The target is methionine sulfoxide reductase B from Candidatus Bathyarchaeota.

Target sequence: MKEKKSEYKKLTKEEEEVIINKGTEPPFTGKYYLFWDKGTYICKRCKTPLYKSSSKFDSGTGWPSFSDEIPGRVNRSMDADGLRTEITCNNCGAHLGHVFTGEGPNKTDRHCVNSISIEFVPDSK

Starting nanobody, numbered sequentially rather than by an antibody scheme: QVQLVESGGGLVQAEGSLRLSCLVSGDLLRYYSMGWYRQAPGKQREFVARIYRRGTTEYADSVRGRFTISKDNSKKTLYLQMGSLQPEDTAVYYCRLLSQYDYWGQGTQVTVSS

Predicted complex (target, then binder):
């Protein structure tokens, strides 16, 4: 898909397959699965803040998982498979992964996110 | 390839007990969090119990204190011990592997008679 958004960060082929073409990175391969530093996860494509480390939890799934998004930053839509709920960046439409209602701690949702779709920015303090 | 095979369902009288098993292919039980869900006729599938990879558990309010989820990695088996069964527990019970993919077993029927 071509867009006016060519000014976003240039993506590798692997990143395009996930972020643009809605592929799912293999489980346990992403650098953020067992990563626990404090900070903010931003969209890899457009740098919009999406998740805070305070919502990250160990889901035991092989993907980084979050119990909540930064308000208004993540869109939900029916996945092409008609079963799952896709999550995308609200600003640029980048594919993030899927959300599973009620599968997070304390009956929160489980945002199951591809590490390829996000980038970690540590807290300045 | 993910395969999840439930067994142990059946007909049981109210206040009875059953133990459900889910045989999990490969080494998946070691790496993944797992759950049990159930679906009664005419109702949506509902959460029953979850065991996280590291052993922490969660239960639906309706089963807390009556059901116990556990696993045995050496036997590649997830368990649901169900006690004090009531007719309202009648459902098909599904084994679930928590993932970004939609992994479910085929289900096992539990019928609780009065």
């Amino acid at each position: 898909m071509k867009e006016k958004k060519s000014e976003y960060k240039k993506l590798t082929k692997e990143e395009e397959e996930v972020i643009i073409n809605k592929g799912t990175e293999p489980p346990f391969t992403g650098k953020y699965y067992l990563f626990w530093d404090k900070g903010t996860y931003i969209c890899k494509r457009c740098k919009t803040p999406l998740y805070k480390s305070s919502s990250k939890f160990d889901s035991g799934t092989g993907w980084p998982s979050f119990s909540d998004e930064i308000p208004g930053r993540v869109n939900r839509s029916m996945d092409a498979d008609g079963l799952r709920t896709e999550i995308t960046c609200n600003n640029c439409g980048a594919h993030l992964g899927h959300v599973f209602t009620g599968e997070g701690p304390n009956k929160t949702d489980r945002h199951c996110v591809n590490s390829i779709s996000i980038e970690f920015v540590p807290d300045s303090k | 390839q993910v395969q999840l095979v439930e067994s142990g369902g059946g007909l049981v009288q109210a206040e009875g007990s059953l133990r459900l098993s889910c045989l999990v292919s490969g080494d998946l039980l070691r790496y993944y969090s797992m759950g049990w869900y159930r679906q009664a006729p005419g109702k949506q599938r509902e959460f029953v119990a979850r065991i996280y990879r590291r052993g922490t558990t969660e239960y639906a309010d309706s089963v807390r204190g009556r059901f116990t989820i556990s696993k045995d990695n050496s036997k590649k088996t997830l368990y649901l011990q169900m006690g004090s069964l009531q007719p309202e527990d009648t459902a098909v019970y599904y084994c679930r592997l928590l993932s970004q993919y939609d992994y479910w077993g085929q289900g096992t029927q539990v019928t609780v008679s009065s």

Every structure and outcome here comes from comparing computed models, and none has been measured.

## Round 1: p.Ser99Ala and p.Tyr101Asp

In the binder's CDR3, Ser99 hydrogen-bonds through its backbone to target Arg110, while Tyr101 rests against target Thr24 and Trp63. How do p.Ser99Ala and p.Tyr101Asp together alter the interaction?

Prediction: It is greatly diminished.

The variant has no reliable placement on the target. Alanine keeps the backbone groups, so losing the ring beside Trp63 seems the likelier cause, though the swaps are not separated.

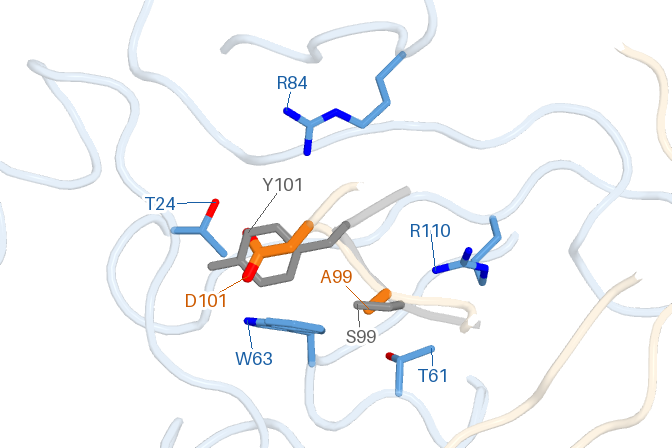
Swaps p.Ser99Ala and p.Tyr101Asp near target Thr24, Trp63 and Arg110, with old side chains gray, new ones orange and target residues blue. Only one of the repeated predictions is pictured each time, with dashes for its possible hydrogen bonds; the text follows the consensus of the predictions, so the two can differ.

## Round 2: p.Tyr32Phe and p.Tyr101Leu

The binder's Tyr32, in CDR1, lies against target Phe28 and Thr61, and its Tyr101 against Thr24 and Trp63. What do p.Tyr32Phe and p.Tyr101Leu do to the strength of the complex?

Prediction: They weaken it severely.

No dependable binding arrangement emerges. Phenylalanine lacks only the hydroxyl, whereas leucine gives up a flat ring, but either swap could contribute.

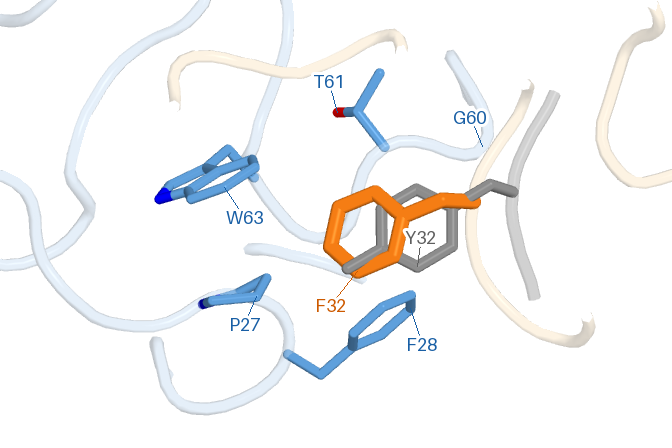
Swap p.Tyr32Phe near target Pro27, Phe28 and Thr61.

## Round 3: p.Arg53Leu

Binder Arg53, in CDR2, forms a salt bridge with target Asp58, hydrogen-bonds to Tyr33 and touches Gly60. What is the effect of p.Arg53Leu on binding?

Prediction: Strongly negative.

Leu53 still touches Gly60, and binder Tyr52 now meets target Ser59. Leucine has neither a charge nor a side-chain hydrogen-bond donor, and the added packing apparently cannot replace the polar links.

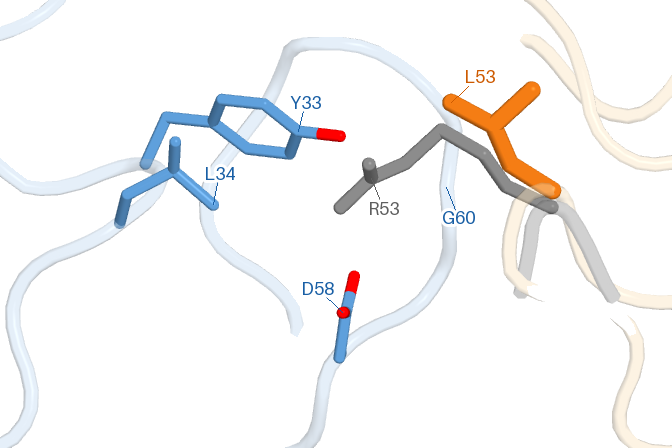
Swap p.Arg53Leu near target Tyr33, Asp58 and Gly60.

## Round 4: p.Ser33Leu

The binder's Ser33, in CDR1, hydrogen-bonds to the backbone of target Ser59 and lies against Gly60, bonding with it backbone to backbone. Suppose p.Ser33Leu were present. Would the nanobody become a poorer binder?

Prediction: Yes, a much poorer one.

Its position on the target becomes uncertain. Backbone bonding requires a close approach, which a larger side chain probably obstructs, and the serine hydroxyl is gone too.

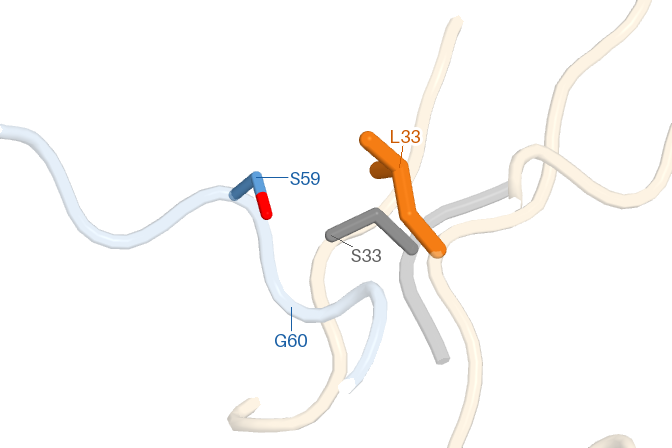
Swap p.Ser33Leu beside target Ser59 and Gly60.

## Round 5: p.Arg54His and p.Leu98Tyr

Binder Arg54, in CDR2, pairs with target Asp58. Leu98, in CDR3, only grazes target Gly60, Thr61, Glu103 and Arg110. Do p.Arg54His and p.Leu98Tyr leave affinity intact?

Prediction: Affinity actually increases, and this design becomes the running best.

Tyr98 settles against Glu103, while His54 finds no lasting partner. The binder also loses the hydrogen bond from its Tyr37 to Glu103 and the salt bridge from its Asp61 to target Lys107. The broader ring may fill loosely occupied space well enough to outweigh these losses, but neither swap can be credited alone.

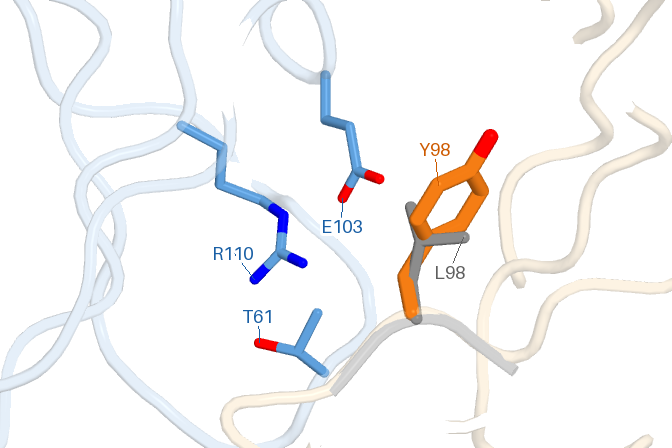
Swap p.Leu98Tyr near target Thr61, Glu103 and Arg110.

## Round 6: p.Gln100Phe

In the running best, CDR3's Gln100 nestles among target Thr24, Trp63, Gly97, His98 and Cys112. It hydrogen-bonds to His98 and Asn114, and through its backbone to Arg84. Would you expect p.Gln100Phe to help the binder engage?

Prediction: No, it should greatly hinder engagement.

The model cannot settle on a bound position. A phenyl ring cannot reproduce the amide's hydrogen bonds and may also crowd the pocket.

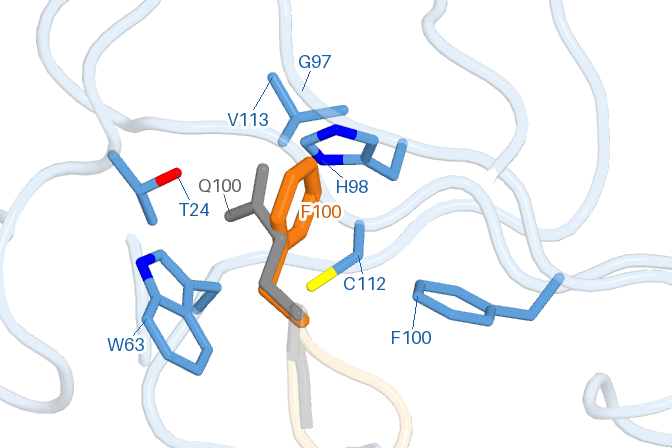
Swap p.Gln100Phe, laid onto the earlier design's pose, near target Trp63, His98 and Cys112.

## Round 7: p.Tyr98Asp

The binder's Tyr98, carried forward from round 5, leans on target Glu103. How does p.Tyr98Asp alter the interaction?

Prediction: It is sharply diminished.

No trustworthy arrangement remains. Aspartate removes the ring's surface and would put a negative charge near Glu103, both plausible costs.

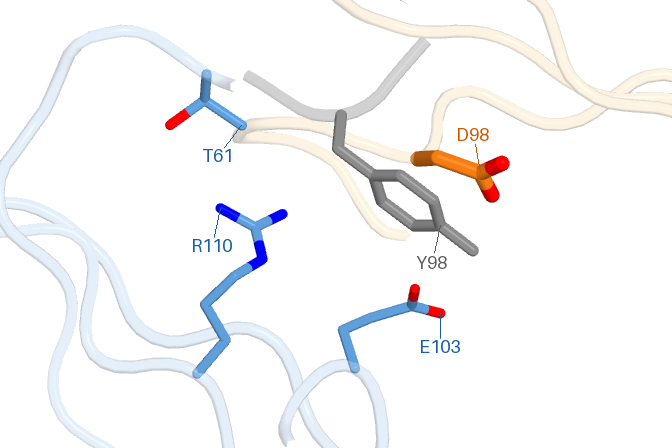
Swap p.Tyr98Asp near target Thr61, Glu103 and Arg110.

## Round 8: p.Ser33Gln

Binder Ser33 holds CDR1 close to the backbone of target Ser59 and Gly60. What does p.Ser33Gln do to the strength of the complex?

Prediction: It weakens it drastically.

The binder again lacks a convincing placement. Glutamine can form hydrogen bonds yet fares as leucine does, suggesting that small size matters here and polarity alone is not enough.

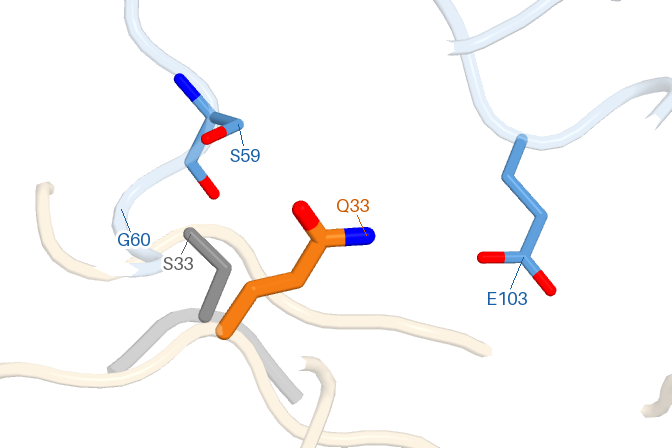
Swap p.Ser33Gln near target Ser59, Gly60 and Glu103.

## Round 9: p.Tyr98Arg and p.Tyr101Asn

In the binder's CDR3, Tyr98 contacts target Glu103, and Tyr101 contacts Thr24 and Trp63. What is the joint effect of p.Tyr98Arg and p.Tyr101Asn on binding?

Prediction: Heavily negative.

The complex has no well-defined geometry. Arginine could in principle pair with Glu103, but target Arg110 is also nearby and might repel it. Both rings disappear at once, so the cost cannot be apportioned.

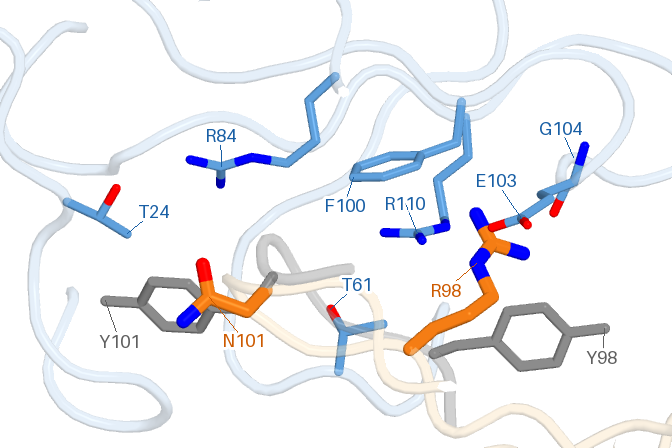
Swaps p.Tyr98Arg and p.Tyr101Asn, laid onto the earlier design's pose, near target Thr24, Glu103 and Arg110.

## Round 10: p.Gln100Val

Binder Gln100 reaches past target Trp63 to hydrogen-bond with His98 and Asn114. With p.Gln100Val, would the nanobody become a poorer binder?

Prediction: Yes, far poorer.

It cannot be placed with any assurance. Valine is much smaller than phenylalanine, so crowding alone is an unlikely explanation for both results. The missing amide fits both.

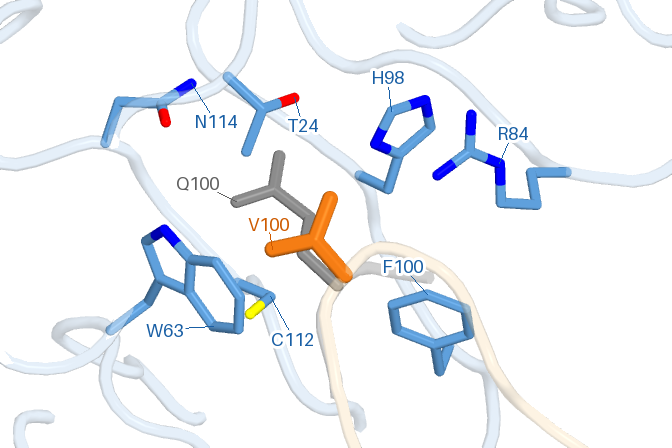
Swap p.Gln100Val near target Trp63, His98 and Asn114.

## Round 11: p.Tyr31Leu and p.Arg50Tyr

The binder's Tyr31, in CDR1, sits against target Phe28, and its Arg50, in CDR2, lies along Glu103. Does affinity stay intact with p.Tyr31Leu and p.Arg50Tyr?

Prediction: No, affinity drops steeply.

No clear binding mode is found. One swap removes an aromatic partner for Phe28 and the other a positive charge near an acidic residue, so either or both may be responsible.

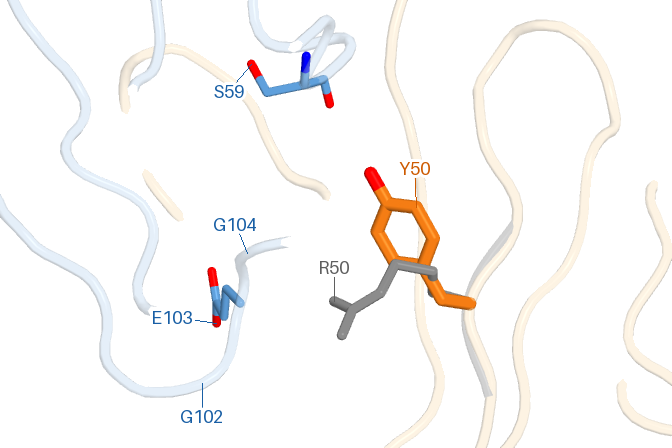
Swap p.Arg50Tyr, laid onto the earlier design's pose, near target Gly102, Glu103 and Gly104.

## Round 12: p.Tyr98Leu and p.Tyr101Asp

Binder Tyr98 covers part of target Glu103, while Tyr101 adjoins Thr24 and Trp63. Would you expect p.Tyr98Leu and p.Tyr101Asp to help engagement?

Prediction: No, they should hinder it badly.

The variant's placement is unreliable. The starting design sits on the target with Leu98, so suspicion falls mainly on Asp101, a short, charged replacement for a ring beside tryptophan.

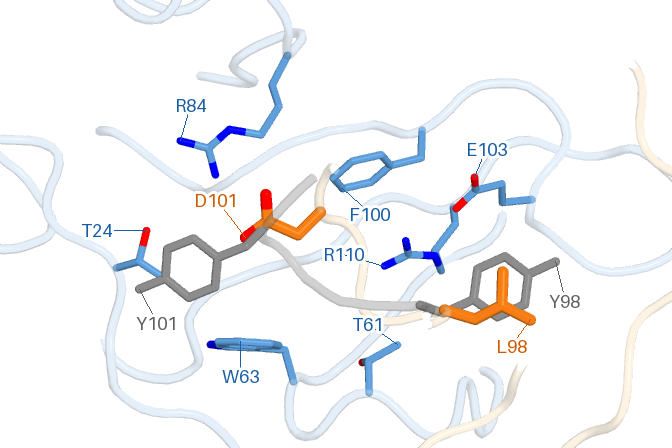
Swaps p.Tyr98Leu and p.Tyr101Asp, laid onto the earlier design's pose, near target Thr24, Trp63 and Glu103.

## Round 13: p.Tyr31Lys and p.Tyr98Arg

The binder's Tyr31 meets target Phe28, and its Tyr98 meets Glu103. How do p.Tyr31Lys and p.Tyr98Arg alter the interaction?

Prediction: It is much diminished.

There is no credible bound structure from which to read contacts. Flexible, charged chains may be poor substitutes for flat rings, although neither swap is tested alone.

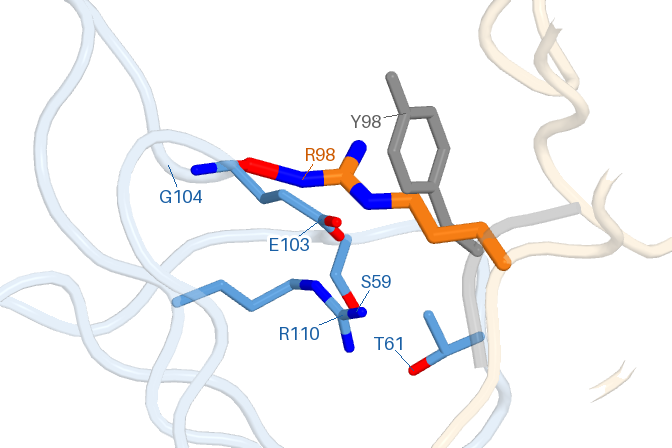
Swap p.Tyr98Arg near target Thr61, Glu103 and Arg110.

## Round 14: p.Tyr32Phe and p.Tyr98Leu

Binder Tyr32 touches target Phe28 and Thr61, and Tyr98 touches Glu103. What do p.Tyr32Phe and p.Tyr98Leu do to the strength of the complex?

Prediction: They weaken it greatly.

This time the contacts can be read. Phe32 keeps both neighbors and adds target Pro27, Leu98 returns to brushing its surroundings, and binder Tyr37 regains its hydrogen bond to Glu103. These changes do not readily explain so large a drop. Looser packing at binder position 98 is plausible, but the missing hydroxyl at 32 may matter too.

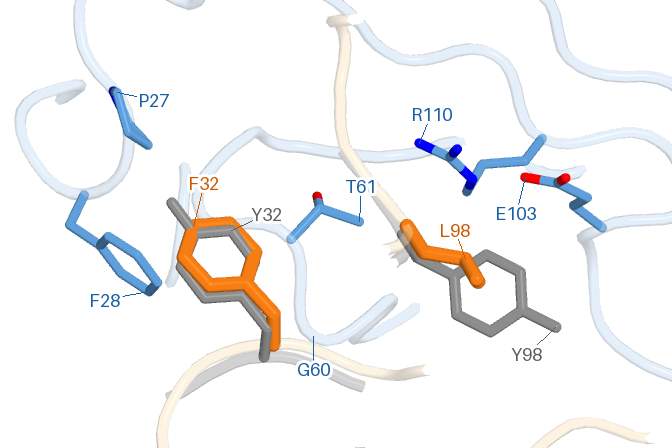
Swaps p.Tyr32Phe and p.Tyr98Leu near target Pro27, Phe28, Thr61 and Glu103.

## Round 15: p.Gln100Ser

Binder Gln100 combines packing against target Trp63 and Cys112 with hydrogen bonds to His98 and Asn114. What is the effect of p.Gln100Ser on binding?

Prediction: Decidedly negative, by a wide margin.

The binder's location is left in doubt. Serine is polar but probably too short to reach the same partners. Taken with phenylalanine and valine, this suggests the pocket needs glutamine's length and polar tip together.

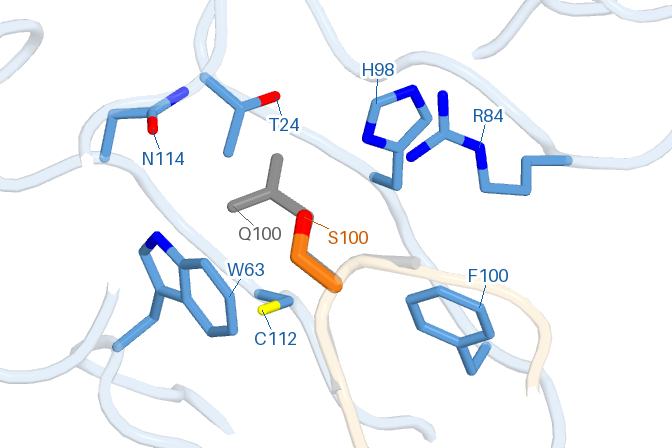
Swap p.Gln100Ser near target Trp63, His98 and Asn114.

## Round 16: p.Tyr32Asp

The ring of binder Tyr32 rests on target Phe28 and Thr61. Suppose p.Tyr32Asp were present. Would the nanobody become a poorer binder?

Prediction: Yes, dramatically poorer.

No firm arrangement is obtained. Phe32 preserves these contacts in round 14, so the ring probably helps seat CDR1, while aspartate offers only a small charged group to a largely nonpolar patch.

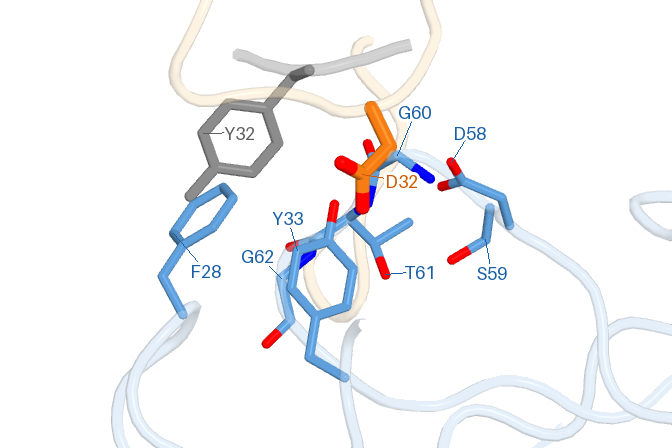
Swap p.Tyr32Asp, laid onto the earlier design's pose, near target Phe28, Asp58 and Thr61.

## Round 17: p.Asp102Leu

Binder Asp102, in CDR3, lies against target Arg84 without forming a salt bridge. Does p.Asp102Leu leave affinity intact?

Prediction: Affinity in fact rises, and the swap joins the running best.

Leu102 keeps the Arg84 contact and also reaches target Leu83 and Phe100. Elsewhere, binder Asp61 recovers its salt bridge with Lys107, and binder Gln100 no longer touches Gly97. Leucine probably suits this spot because it covers hydrophobic surface, including the hydrocarbon stem of the arginine.

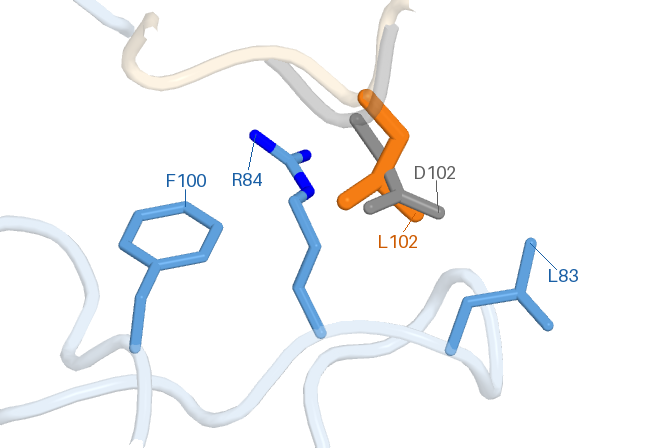
Swap p.Asp102Leu near target Leu83, Arg84 and Phe100.

## The final design

The overall best carries p.Arg54His, p.Leu98Tyr and p.Asp102Leu. It is predicted to bind far better than the start, with a confidently modelled interface.

Final sequence: QVQLVESGGGLVQAEGSLRLSCLVSGDLLRYYSMGWYRQAPGKQREFVARIYRHGTTEYADSVRGRFTISKDNSKKTLYLQMGSLQPEDTAVYYCRLYSQYLYWGQGTQVTVSS

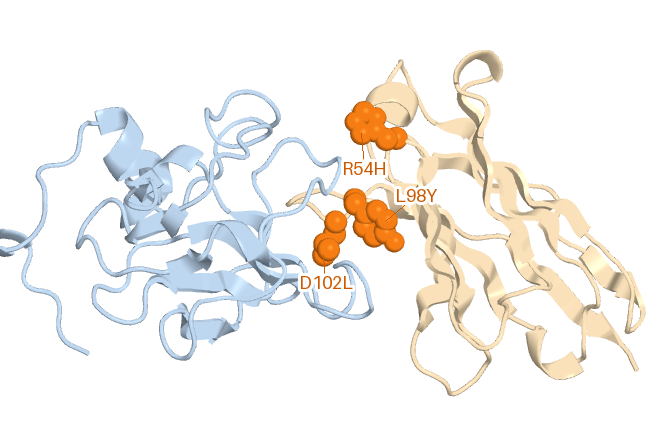
The final complex, with the target pale blue, the binder pale orange and side chains that differ from the start as orange spheres.

## What this target wants

The predictions favor glutamine at binder position 100, reaching past target Trp63 to hydrogen-bond with His98 and Asn114. They also favor a small serine at binder position 33, close to the backbone of target Ser59 and Gly60, and arginine at 53 to engage target Asp58 and Tyr33. Binder Arg54, by contrast, appears dispensable, at least alongside Tyr98.

Around these polar anchors, the models prefer packing from binder Tyr32 against target Phe28 and Thr61, Tyr98 against Glu103, and Leu102 against Leu83, Arg84 and Phe100. Binder Tyr31, Arg50, Ser99 and Tyr101 also seem worth keeping, though they are changed only in pairs.

The predictions argue against enlarging binder position 33, removing the charge at 53, or replacing Gln100 with a ring or a short side chain. They also discourage trading the interface tyrosines for charged residues, even where an opposite charge lies nearby.